# Minibinder design against a Bacillaceae polyketide cyclase

Target, a polyketide cyclase from Bacillaceae: MWNYEHVIFTTSSPTSIWNLYQDISRWSKWDDEIIEAHLEGPFTTGSIGTLTVLNQKPSTFTLKGVKENRSFTNVMLIDELNIQISFYHYINNADSQTKITHGVSISGPHAKEIGDQIGPLLTKNIPHSMDRLVKLAGETE

Starting binder, the initial baseline: MSKEELLEAFLRGAVVKELGPELAKASPSKLPYIDALIKFVVQNAVSADASPEDLPKIAKSLVNLAEKLLKEEEDDDDD

This is the structural model for those sequences.
């Protein structure tokens, strides 16, 4: 298994962050690698969506661990490699601030080695996207 | 040729150059996996806009992983 995680703190409320998570059409406004995203059905566990990132073909994901104002994960299967990539997102209270965690887990055969090779490429924009997320949340509060 | 196609040709060429004999004797099930691995690495390098300076490192890491996969004995049947 391969893992990566980045954490920031903000004065924005959990609800403000959650509203940006659950409105999948706005993901491209805070994550500038995302060209477009679509979800079939409600923002709930089990819903299937598609995500198009810059210079890639659209990819399918499934939502898991959706808990209003607390978490969601979008899971991608790379069938040809028999691996799973999970992009997890947590919102927690931390004293008078909101703690936001974005992370990536890669599991399956050779996940550690594959992650060591592509993980830096896959995750290099995460800190920047989180800063934009918080900035956008402050503008819409 | 697109940037993706050129990068794939470069990375696949590195794998074939370094591991041609191992690929030739590999079990049939390993070849599709290695093909998928090459394409997956290409996709991530394109998405991250990898620089020409990074390509030799990416190629070396890919060759090392492909070699490890090819050396996984199924056994000889046991072995």
């Amino acid at each position: 298994m391969w893992n990566y995680e980045h954490v920031i703190f903000t004065t924005s409320s959990p609800t403000s962050i959650w509203n940006l998570y659950q409105d999948i059409s706005r993901w491209s406004k805070w994550d500038d690698e995302i060209i477009e995203a679509h979800l079939e059905g409600p923002f709930t566990t089990g819903s299937i969506g598609t995500l198009t990132v810059l210079n890639q073909k659209p990819s399918t994901f499934t939502l898991k661990g959706v808990k209003e104002n607390r978490s969601f994960t979008n899971v991608m299967l790379i069938d040809e490699l028999n691996i799973q990539i999970s992009f997890y997102h947590y919102i927690n209270n931390a004293d008078s601030q909101t703690k936001i965690t974005h992370g990536v887990s890669i599991s399956g055969p050779h996940a550690k080695e594959i992650g060591d090779q592509i993980g830096p490429l896959l995750t290099k924009n995460i800190p920047h996207s989180m800063d934009r997320l918080v900035k956008l949340a402050g503008e819409t509060e | 040729m697109s940037k993706e196609e050129l990068l794939e040709a470069f990375l696949r060429g590195a794998v074939v150059k370094e591991l041609g004999p191992e690929l030739a004797k590999a079990s049939p099930s390993k070849l599709p996996y290695i093909d998928a691995l090459i394409k997956f690495v290409v996709q991530n390098a394109v998405s991250a806009d990898a620089s020409p300076e990074d390509l030799p490192k990416i190629a070396k890491s890919l060759v090392n992983l492909a070699e490890k996969l090819l050396k996984e004995e199924e056994d000889d049947d046991d072995d």

None of these binders has been made or tested; all structures and binding effects are predictions.

## 1. Ala45 to Glu

Ala45, in the binder's second helix, only grazes target Leu121. With glutamate here, computed binding goes down and the baseline stays. Glu45 rests against Leu121, but binder Asn44 loses its own contact with that leucine. Putting a charge beside a hydrophobic side chain is probably a poor exchange.

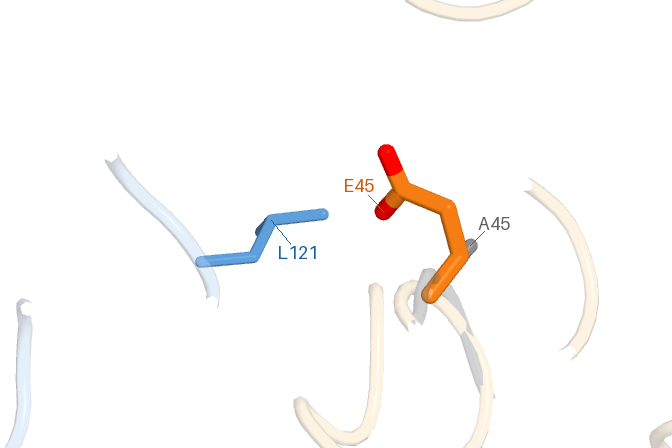
Ala45 to Glu beside target Leu121, with the old side chain in gray, the new one in orange and target residues in blue. Here and below, any dashes link polar atoms that lie close in one sampled model; some don't hold up in repeat predictions, and the text doesn't count them.

## 2. Leu37 to Phe

Leu37, also in helix 2, lies just within reach of target Leu81 and Ile114. The mutation sends computed binding sharply down, and the complex can no longer be modelled reliably. Phenylalanine suits these neighbors chemically, so the trouble may be fitting its rigid ring.

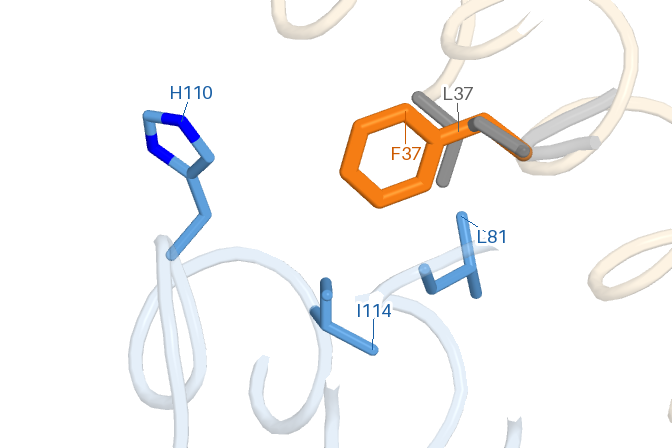
Leu37 to Phe near target Leu81, His110 and Ile114.

## 3. Ile58 to Phe

Ile58, in helix 3, hydrogen bonds through its backbone to target Gln117. Computed binding is essentially unchanged with phenylalanine, and the mutation is not kept. The backbone bond survives, the ring reaches target Leu121, and binder Leu37 settles against target Ile114. Extra contact does not always bring a predicted gain.

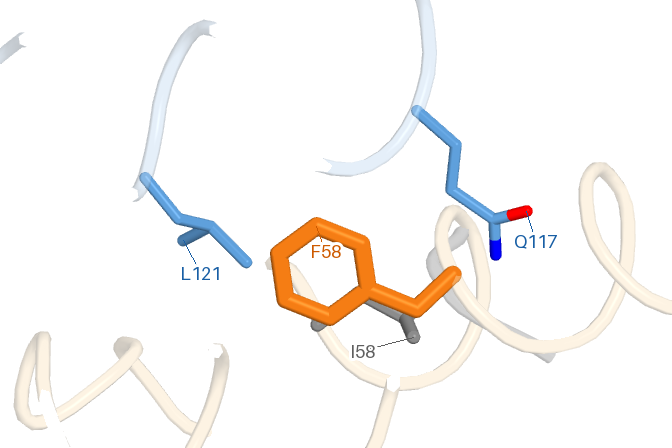
Ile58 to Phe with target Gln117 and Leu121.

## 4. Phe40 to Lys, Leu69 to Val, Glu72 to Gln

Phe40, in helix 2, sits in a hydrophobic patch formed by target Ile78, Leu81, Ile83, Ile85, Ile114 and Ile118. In helix 3, Leu69 leans on target His110 and Glu72 hydrogen bonds to it. Computed binding drops steeply, leaving no trustworthy pose. Burying a charged lysine in that patch is the likeliest cause, though the other mutations may contribute.

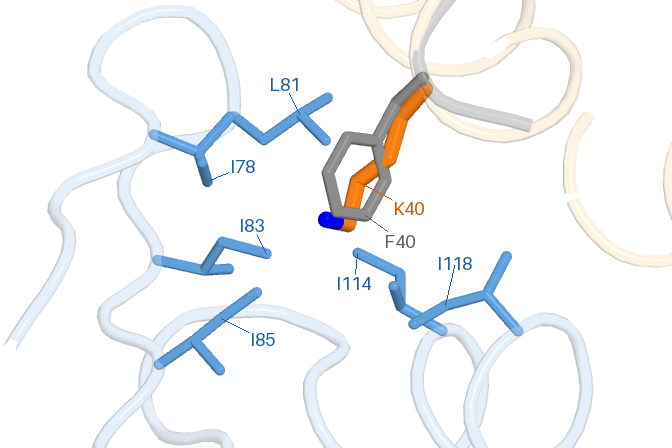
Phe40 to Lys, overlaid on the baseline pose among target Ile78, Leu81, Ile83, Ile85, Ile114 and Ile118.

## 5. Ala36 to Leu

Ala36, in helix 2, fits against the target's helical residues Glu80 and Leu81. Leucine brings computed binding far down, and the binder's placement becomes uncertain. The helices probably approach too closely here for much more than a methyl group.

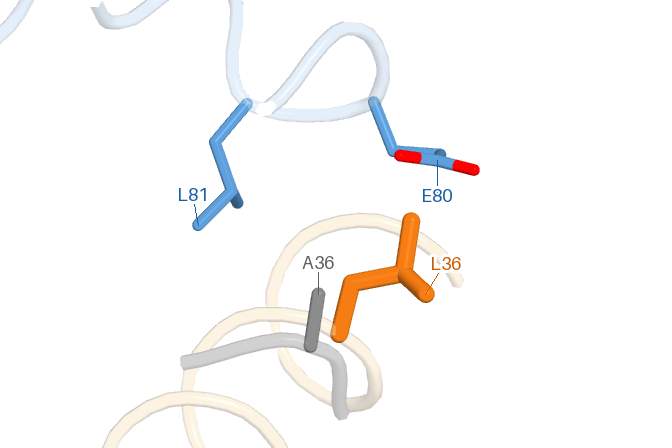
Ala36 to Leu against target Glu80 and Leu81.

## 6. Gln43 to Arg, Leu65 to Ile, Leu69 to Ala

The backbone of Gln43 hydrogen bonds to Gln56 in a target loop. In helix 3, Leu65 lies against target Glu113 and Ile114, and Leu69 against His110. Computed binding falls heavily, with no dependable model of the complex. Reshaping one leucine and shortening the other may loosen the contact made by helix 3, but the arginine cannot be excluded.

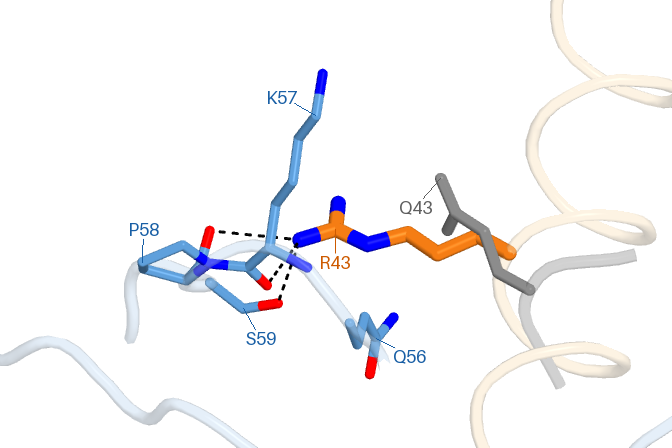
Gln43 to Arg near target Gln56, Lys57, Pro58 and Ser59.

## 7. Ser47 to Lys, Asp54 to Glu

Ser47, in helix 2, hydrogen bonds to target Gln56, while Asp54, in helix 3, has no lasting target contact. Computed binding goes up by a wide margin, and this design becomes the baseline.

Lys47 extends along target Val53 and Glu33, forming a salt bridge with the glutamate. Glu54 makes another with target Lys124, and binder Lys68 gains packing against target Glu113. Both new side chains are longer than the old ones, which plausibly lets them reach opposite charges. Their separate contributions are unknown.

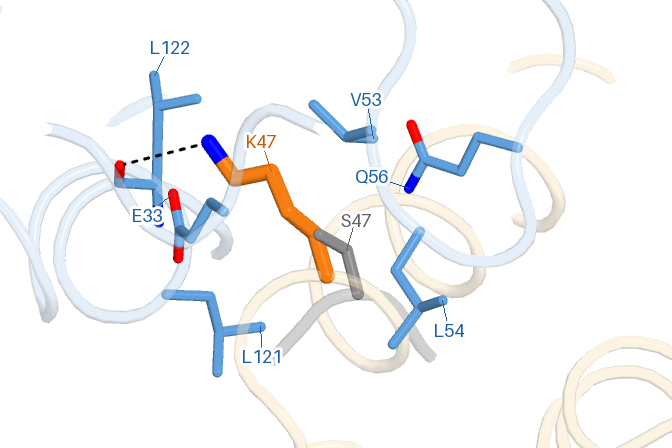
Ser47 to Lys with target Glu33, Val53 and Gln56.

## 8. Glu4 to Tyr, Tyr33 to His

Glu4, in helix 1, brushes target Asn55. Tyr33, in helix 2, lies against target Leu81 and His110 and hydrogen bonds to the Leu81 backbone. The pair takes computed binding a long way down.

Tyr4 remains marginal, while His33 only skims target Glu80 and Leu81. Binder residues 40, 41 and 44 also lose contacts, although Ser61 and Leu65 gain some. The smaller, more polar histidine probably cannot fill the tyrosine's place.

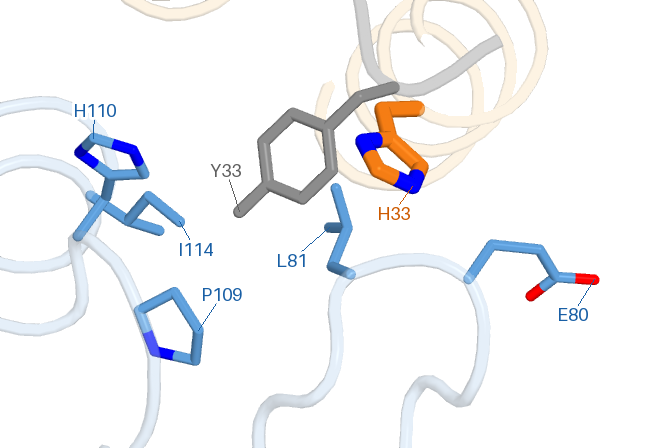
Tyr33 to His near target Glu80, Leu81 and His110.

## 9. Ala45 to Phe, Lys47 to Val, Glu72 to Leu

In this baseline, Ala45 and Glu72 make only glancing contact with target Leu121 and His110, respectively. Lys47 touches target Val53 and pairs with Glu33. The result is a large fall in computed binding.

Phe45 and Leu72 pick up nothing new. Val47 contacts target Glu33, Val53 and Gln56 but cannot form a salt bridge, and the backbone bond from binder Gln43 to Gln56 disappears. The missing charge pair is a plausible part of the explanation.

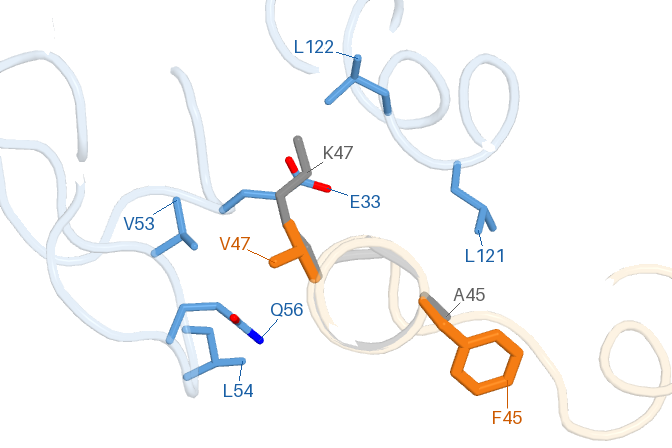
Lys47 to Val and Ala45 to Phe, with target Glu33, Val53, Gln56 and Leu121.

## 10. Val41 to Tyr, Asn44 to Thr, Ala45 to Tyr

These helix 2 residues face a target helix: Val41 meets Gln117 and Ile118, Asn44 meets Ile118 and Leu121, and Ala45 grazes Leu121. Computed binding is much lower for this design.

Thr44 adds target Leu122 to its contacts, but Tyr41 keeps only Ile118 and Tyr45 gains nothing. Binder Leu37 and Ser61 make new contacts, while the backbone bonds from Ile58 and Leu62 to target Gln117 vanish. The bulky rings may be shifting the binder's helices against the target.

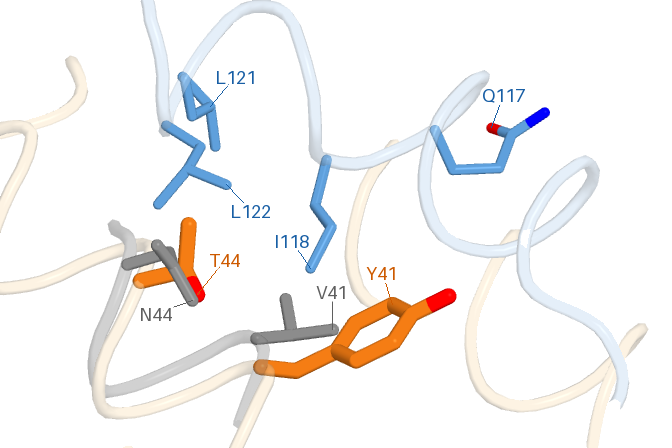
Asn44 to Thr and Val41 to Tyr along target Gln117, Ile118, Leu121 and Leu122.

## 11. Lys47 to His, Ala48 to Glu

Lys47 holds the salt bridge to target Glu33, and its neighbor Ala48 nestles against target Leu121. Computed binding goes far down, and no convincing pose emerges. Histidine is shorter than lysine and mostly uncharged, while glutamate brings bulk and charge to a hydrophobic contact. Either could be responsible.

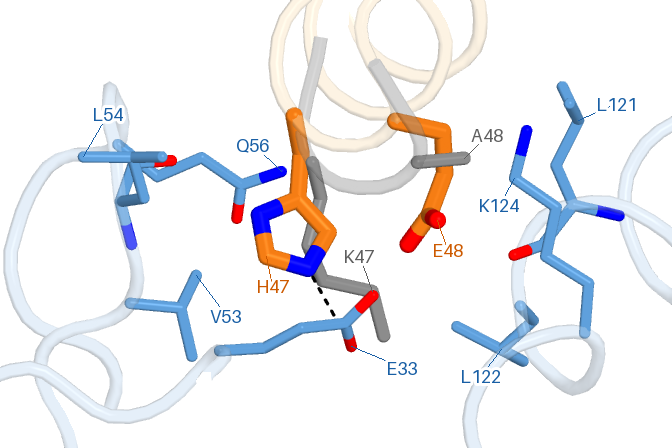
Lys47 to His and Ala48 to Glu, with target Glu33, Val53, Leu121 and Lys124.

## 12. Leu65 to Phe

Leu65, in helix 3, rests on target Glu113, Ile114 and Gln117. Phenylalanine raises computed binding, and the mutation joins the baseline.

The ring keeps Glu113 and Ile114 and trades Gln117 for His110. Binder Ser61 now hydrogen bonds to Gln117, while Lys68 loses its packing on Glu113. A broad, flat side chain seems to cover the junction of this target loop and helix better than leucine does.

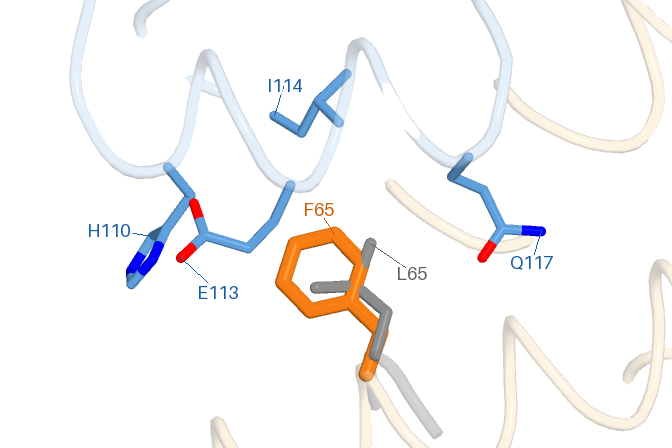
Leu65 to Phe with target His110, Glu113, Ile114 and Gln117.

## 13. Asn44 to Thr, Leu55 to Trp

Asn44 contacts target Ile118 and Leu121, whereas Leu55, in helix 3, has no persistent partner on the target. Computed binding holds level, so the baseline stands.

Thr44 again reaches target Leu122, Trp55 stays out of the interface, and binder Tyr33 loses its hydrogen bond to the target Leu81 backbone. Threonine appears tolerable at 44, which points toward the tyrosines as the problem in design 10.

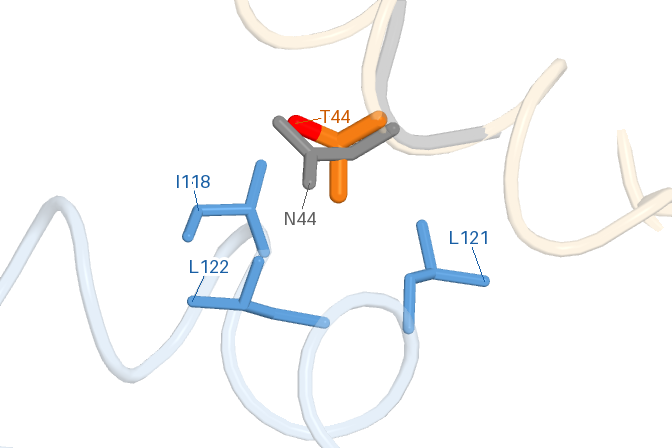
Asn44 to Thr beside target Ile118, Leu121 and Leu122.

## 14. Tyr33 to Ala

The Tyr33 ring lies on target Leu81 and His110, with a hydrogen bond to the Leu81 backbone. This mutation alone drives computed binding steeply down and leaves the pose unresolved. Design 13 loses the hydrogen bond at no evident cost, so the ring's packing is probably what matters most.

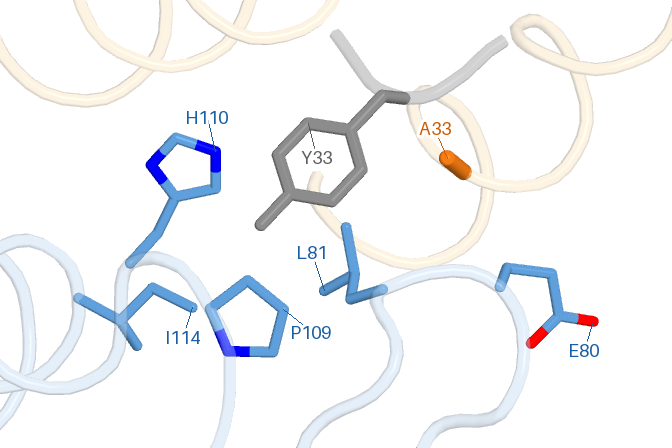
Tyr33 to Ala near target Leu81, Pro109 and His110.

## 15. Ala45 to Arg, Lys47 to Pro, Leu69 to Pro

Ala45 is at the fringe of target Leu121, and Leu69 touches His110. Lys47 contacts target Glu33 and Val53 and, in this baseline, also hydrogen bonds to the Leu122 backbone. Computed binding plunges, and the model cannot place the binder with any certainty. Proline lacks the backbone NH that helices rely on, so these mutations may distort both binding helices as well as removing the salt bridge.

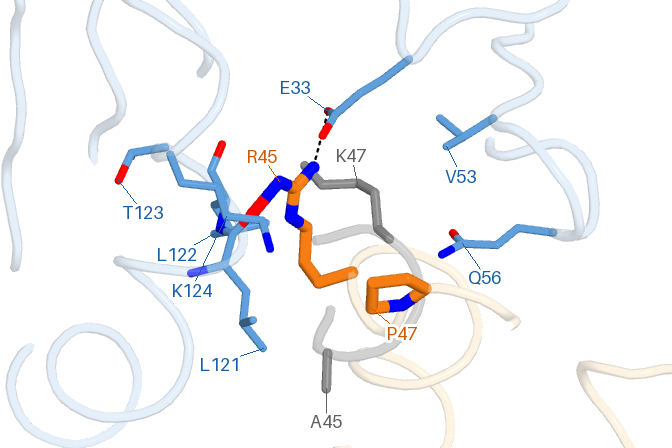
Lys47 to Pro and Ala45 to Arg, with target Glu33, Val53, Leu121 and Leu122.

## 16. Ala48 to Gly, Leu69 to Ala

Ala48 sits against target Leu121 and hydrogen bonds through its backbone to Lys124, while Leu69 rests on His110. Shortening both lowers computed binding greatly, and no reliable pose remains. Each mutation removes hydrophobic surface at one end of the interface, and glycine may also make the end of helix 2 more flexible.

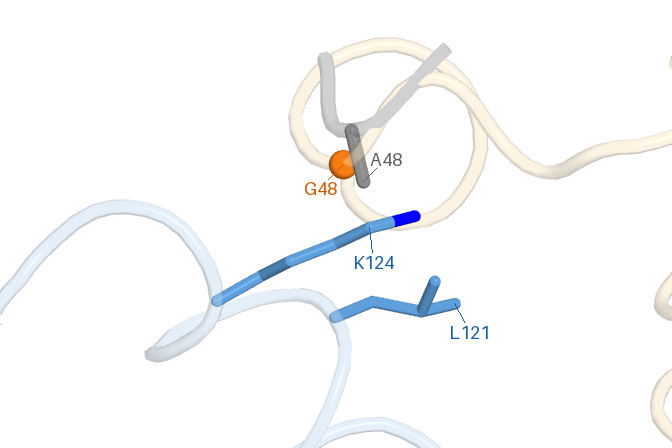
Ala48 to Gly with target Leu121 and Lys124.

## 17. Tyr33 to Lys, Ala48 to Tyr, Ser61 to His

Tyr33 covers target Leu81 and His110, Ala48 meets Leu121 and Lys124, and Ser61, in helix 3, hydrogen bonds to Gln117. Down goes computed binding, by a large amount, with the binding mode left in doubt. Losing the ring at 33 could be enough, given design 14, and the larger side chains at 48 and 61 may add crowding.

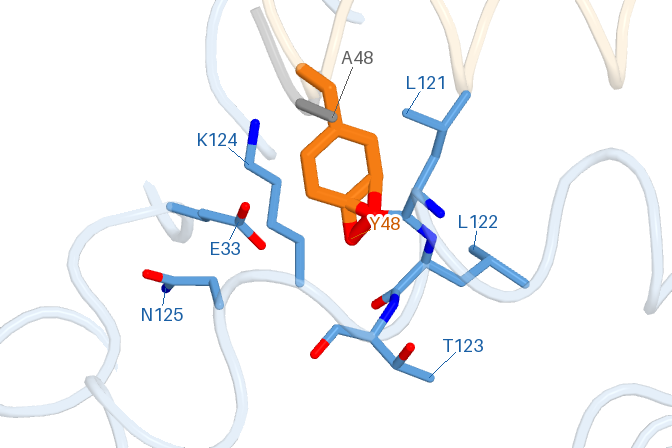
Ala48 to Tyr near target Glu33, Leu121, Leu122 and Lys124.

## 18. Tyr33 to Val, Ile58 to Tyr

Tyr33 spans target Leu81 and His110. Ile58 keeps its backbone bond to target Gln117 and now also touches Leu121. Computed binding ends up far below the baseline, without a credible pose. Since position 58 accepts an aromatic ring in design 3, suspicion falls on valine, which is hydrophobic but probably too short to replace tyrosine.

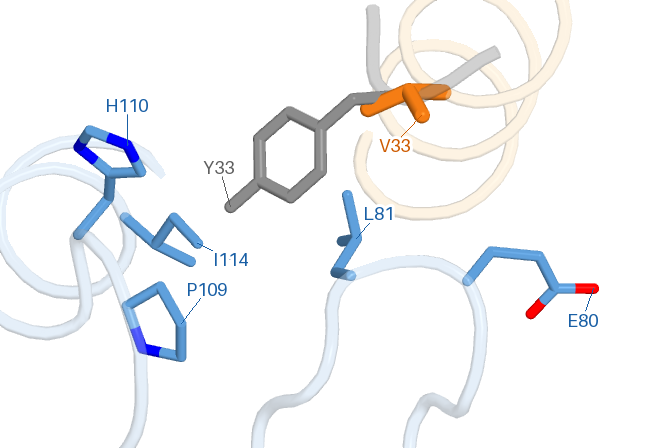
Tyr33 to Val near target Glu80, Leu81 and His110.

## 19. Glu4 to Asn, Leu6 to Arg, Phe40 to Leu

In helix 1, Glu4 only brushes target Asn55, and Leu6 has no stable target contact. Phe40 occupies the hydrophobic patch of target Ile78, Leu81, Ile85, Ile114 and Ile118. Computed binding goes up, and all three mutations are carried forward.

Asn4 hydrogen bonds to the target Asn55 backbone, and Arg6 stays clear of the target. Leu40 retains Ile78, Leu81 and Ile118, while binder Tyr33 loses its bond to the Leu81 backbone. The new hydrogen bond or an easier fit for leucine could explain the gain, but neither mutation is tried alone.

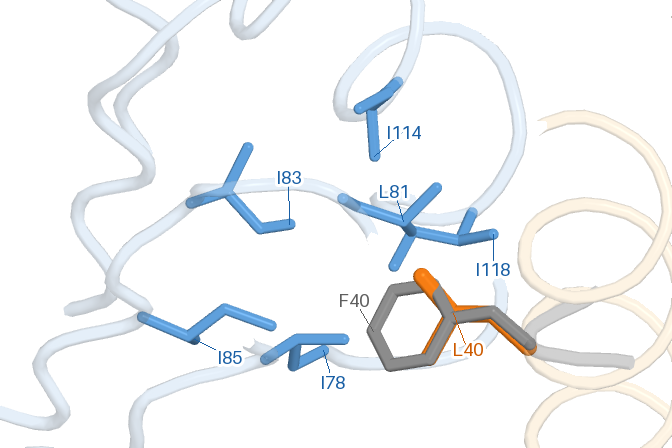
Phe40 to Leu among target Ile78, Leu81, Ile114 and Ile118.

## The final design and what the target wants

Design 19 is the best overall, with a confidently modelled interface and computed binding far above the start. It carries Glu4 to Asn, Leu6 to Arg, Phe40 to Leu, Ser47 to Lys, Asp54 to Glu and Leu65 to Phe.

Final sequence: MSKNERLEAFLRGAVVKELGPELAKASPSKLPYIDALIKLVVQNAVKADASPEELPKIAKSLVNFAEKLLKEEEDDDDD

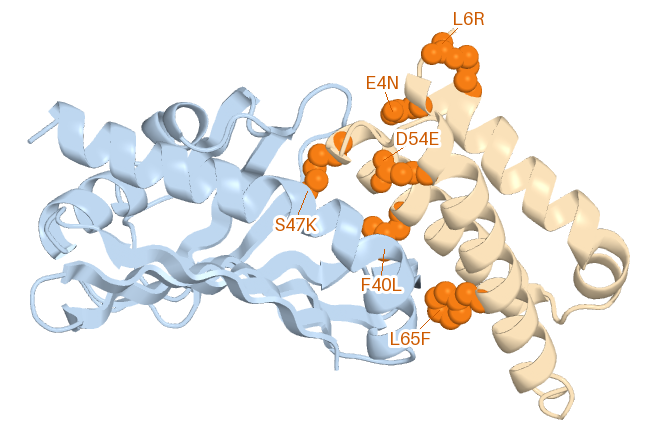
The final complex, with the target in pale blue, the binder in pale orange and side chains that differ from the start as orange spheres.

The predictions favor a hydrophobic center supplied by binder helices 2 and 3. Position 40 suits leucine or phenylalanine against target Ile78, Leu81 and Ile118. Tyr33 and Phe65 provide rings near target His110, and small Ala36 fits against Glu80 and Leu81. Val41, Ala48 and Leu69 look worth keeping, although they are only ever changed alongside other residues.

At the edges, the predictions favor polar side chains that reach a partner: Lys47 for target Glu33, Ser61 for Gln117 and Asn4 for the Asn55 backbone. Glu54 arrives with the large predicted gain, but its salt bridge to target Lys124 is not a steady feature of the final model. Positions 44 and 58 allow some variation.

The computed results argue against shrinking Tyr33, adding bulk at 36 or 37, and placing glutamate at 45. Less directly, they warn against charge in the hydrophobic patch, losing the positive charge at 47, and proline in the binding helices.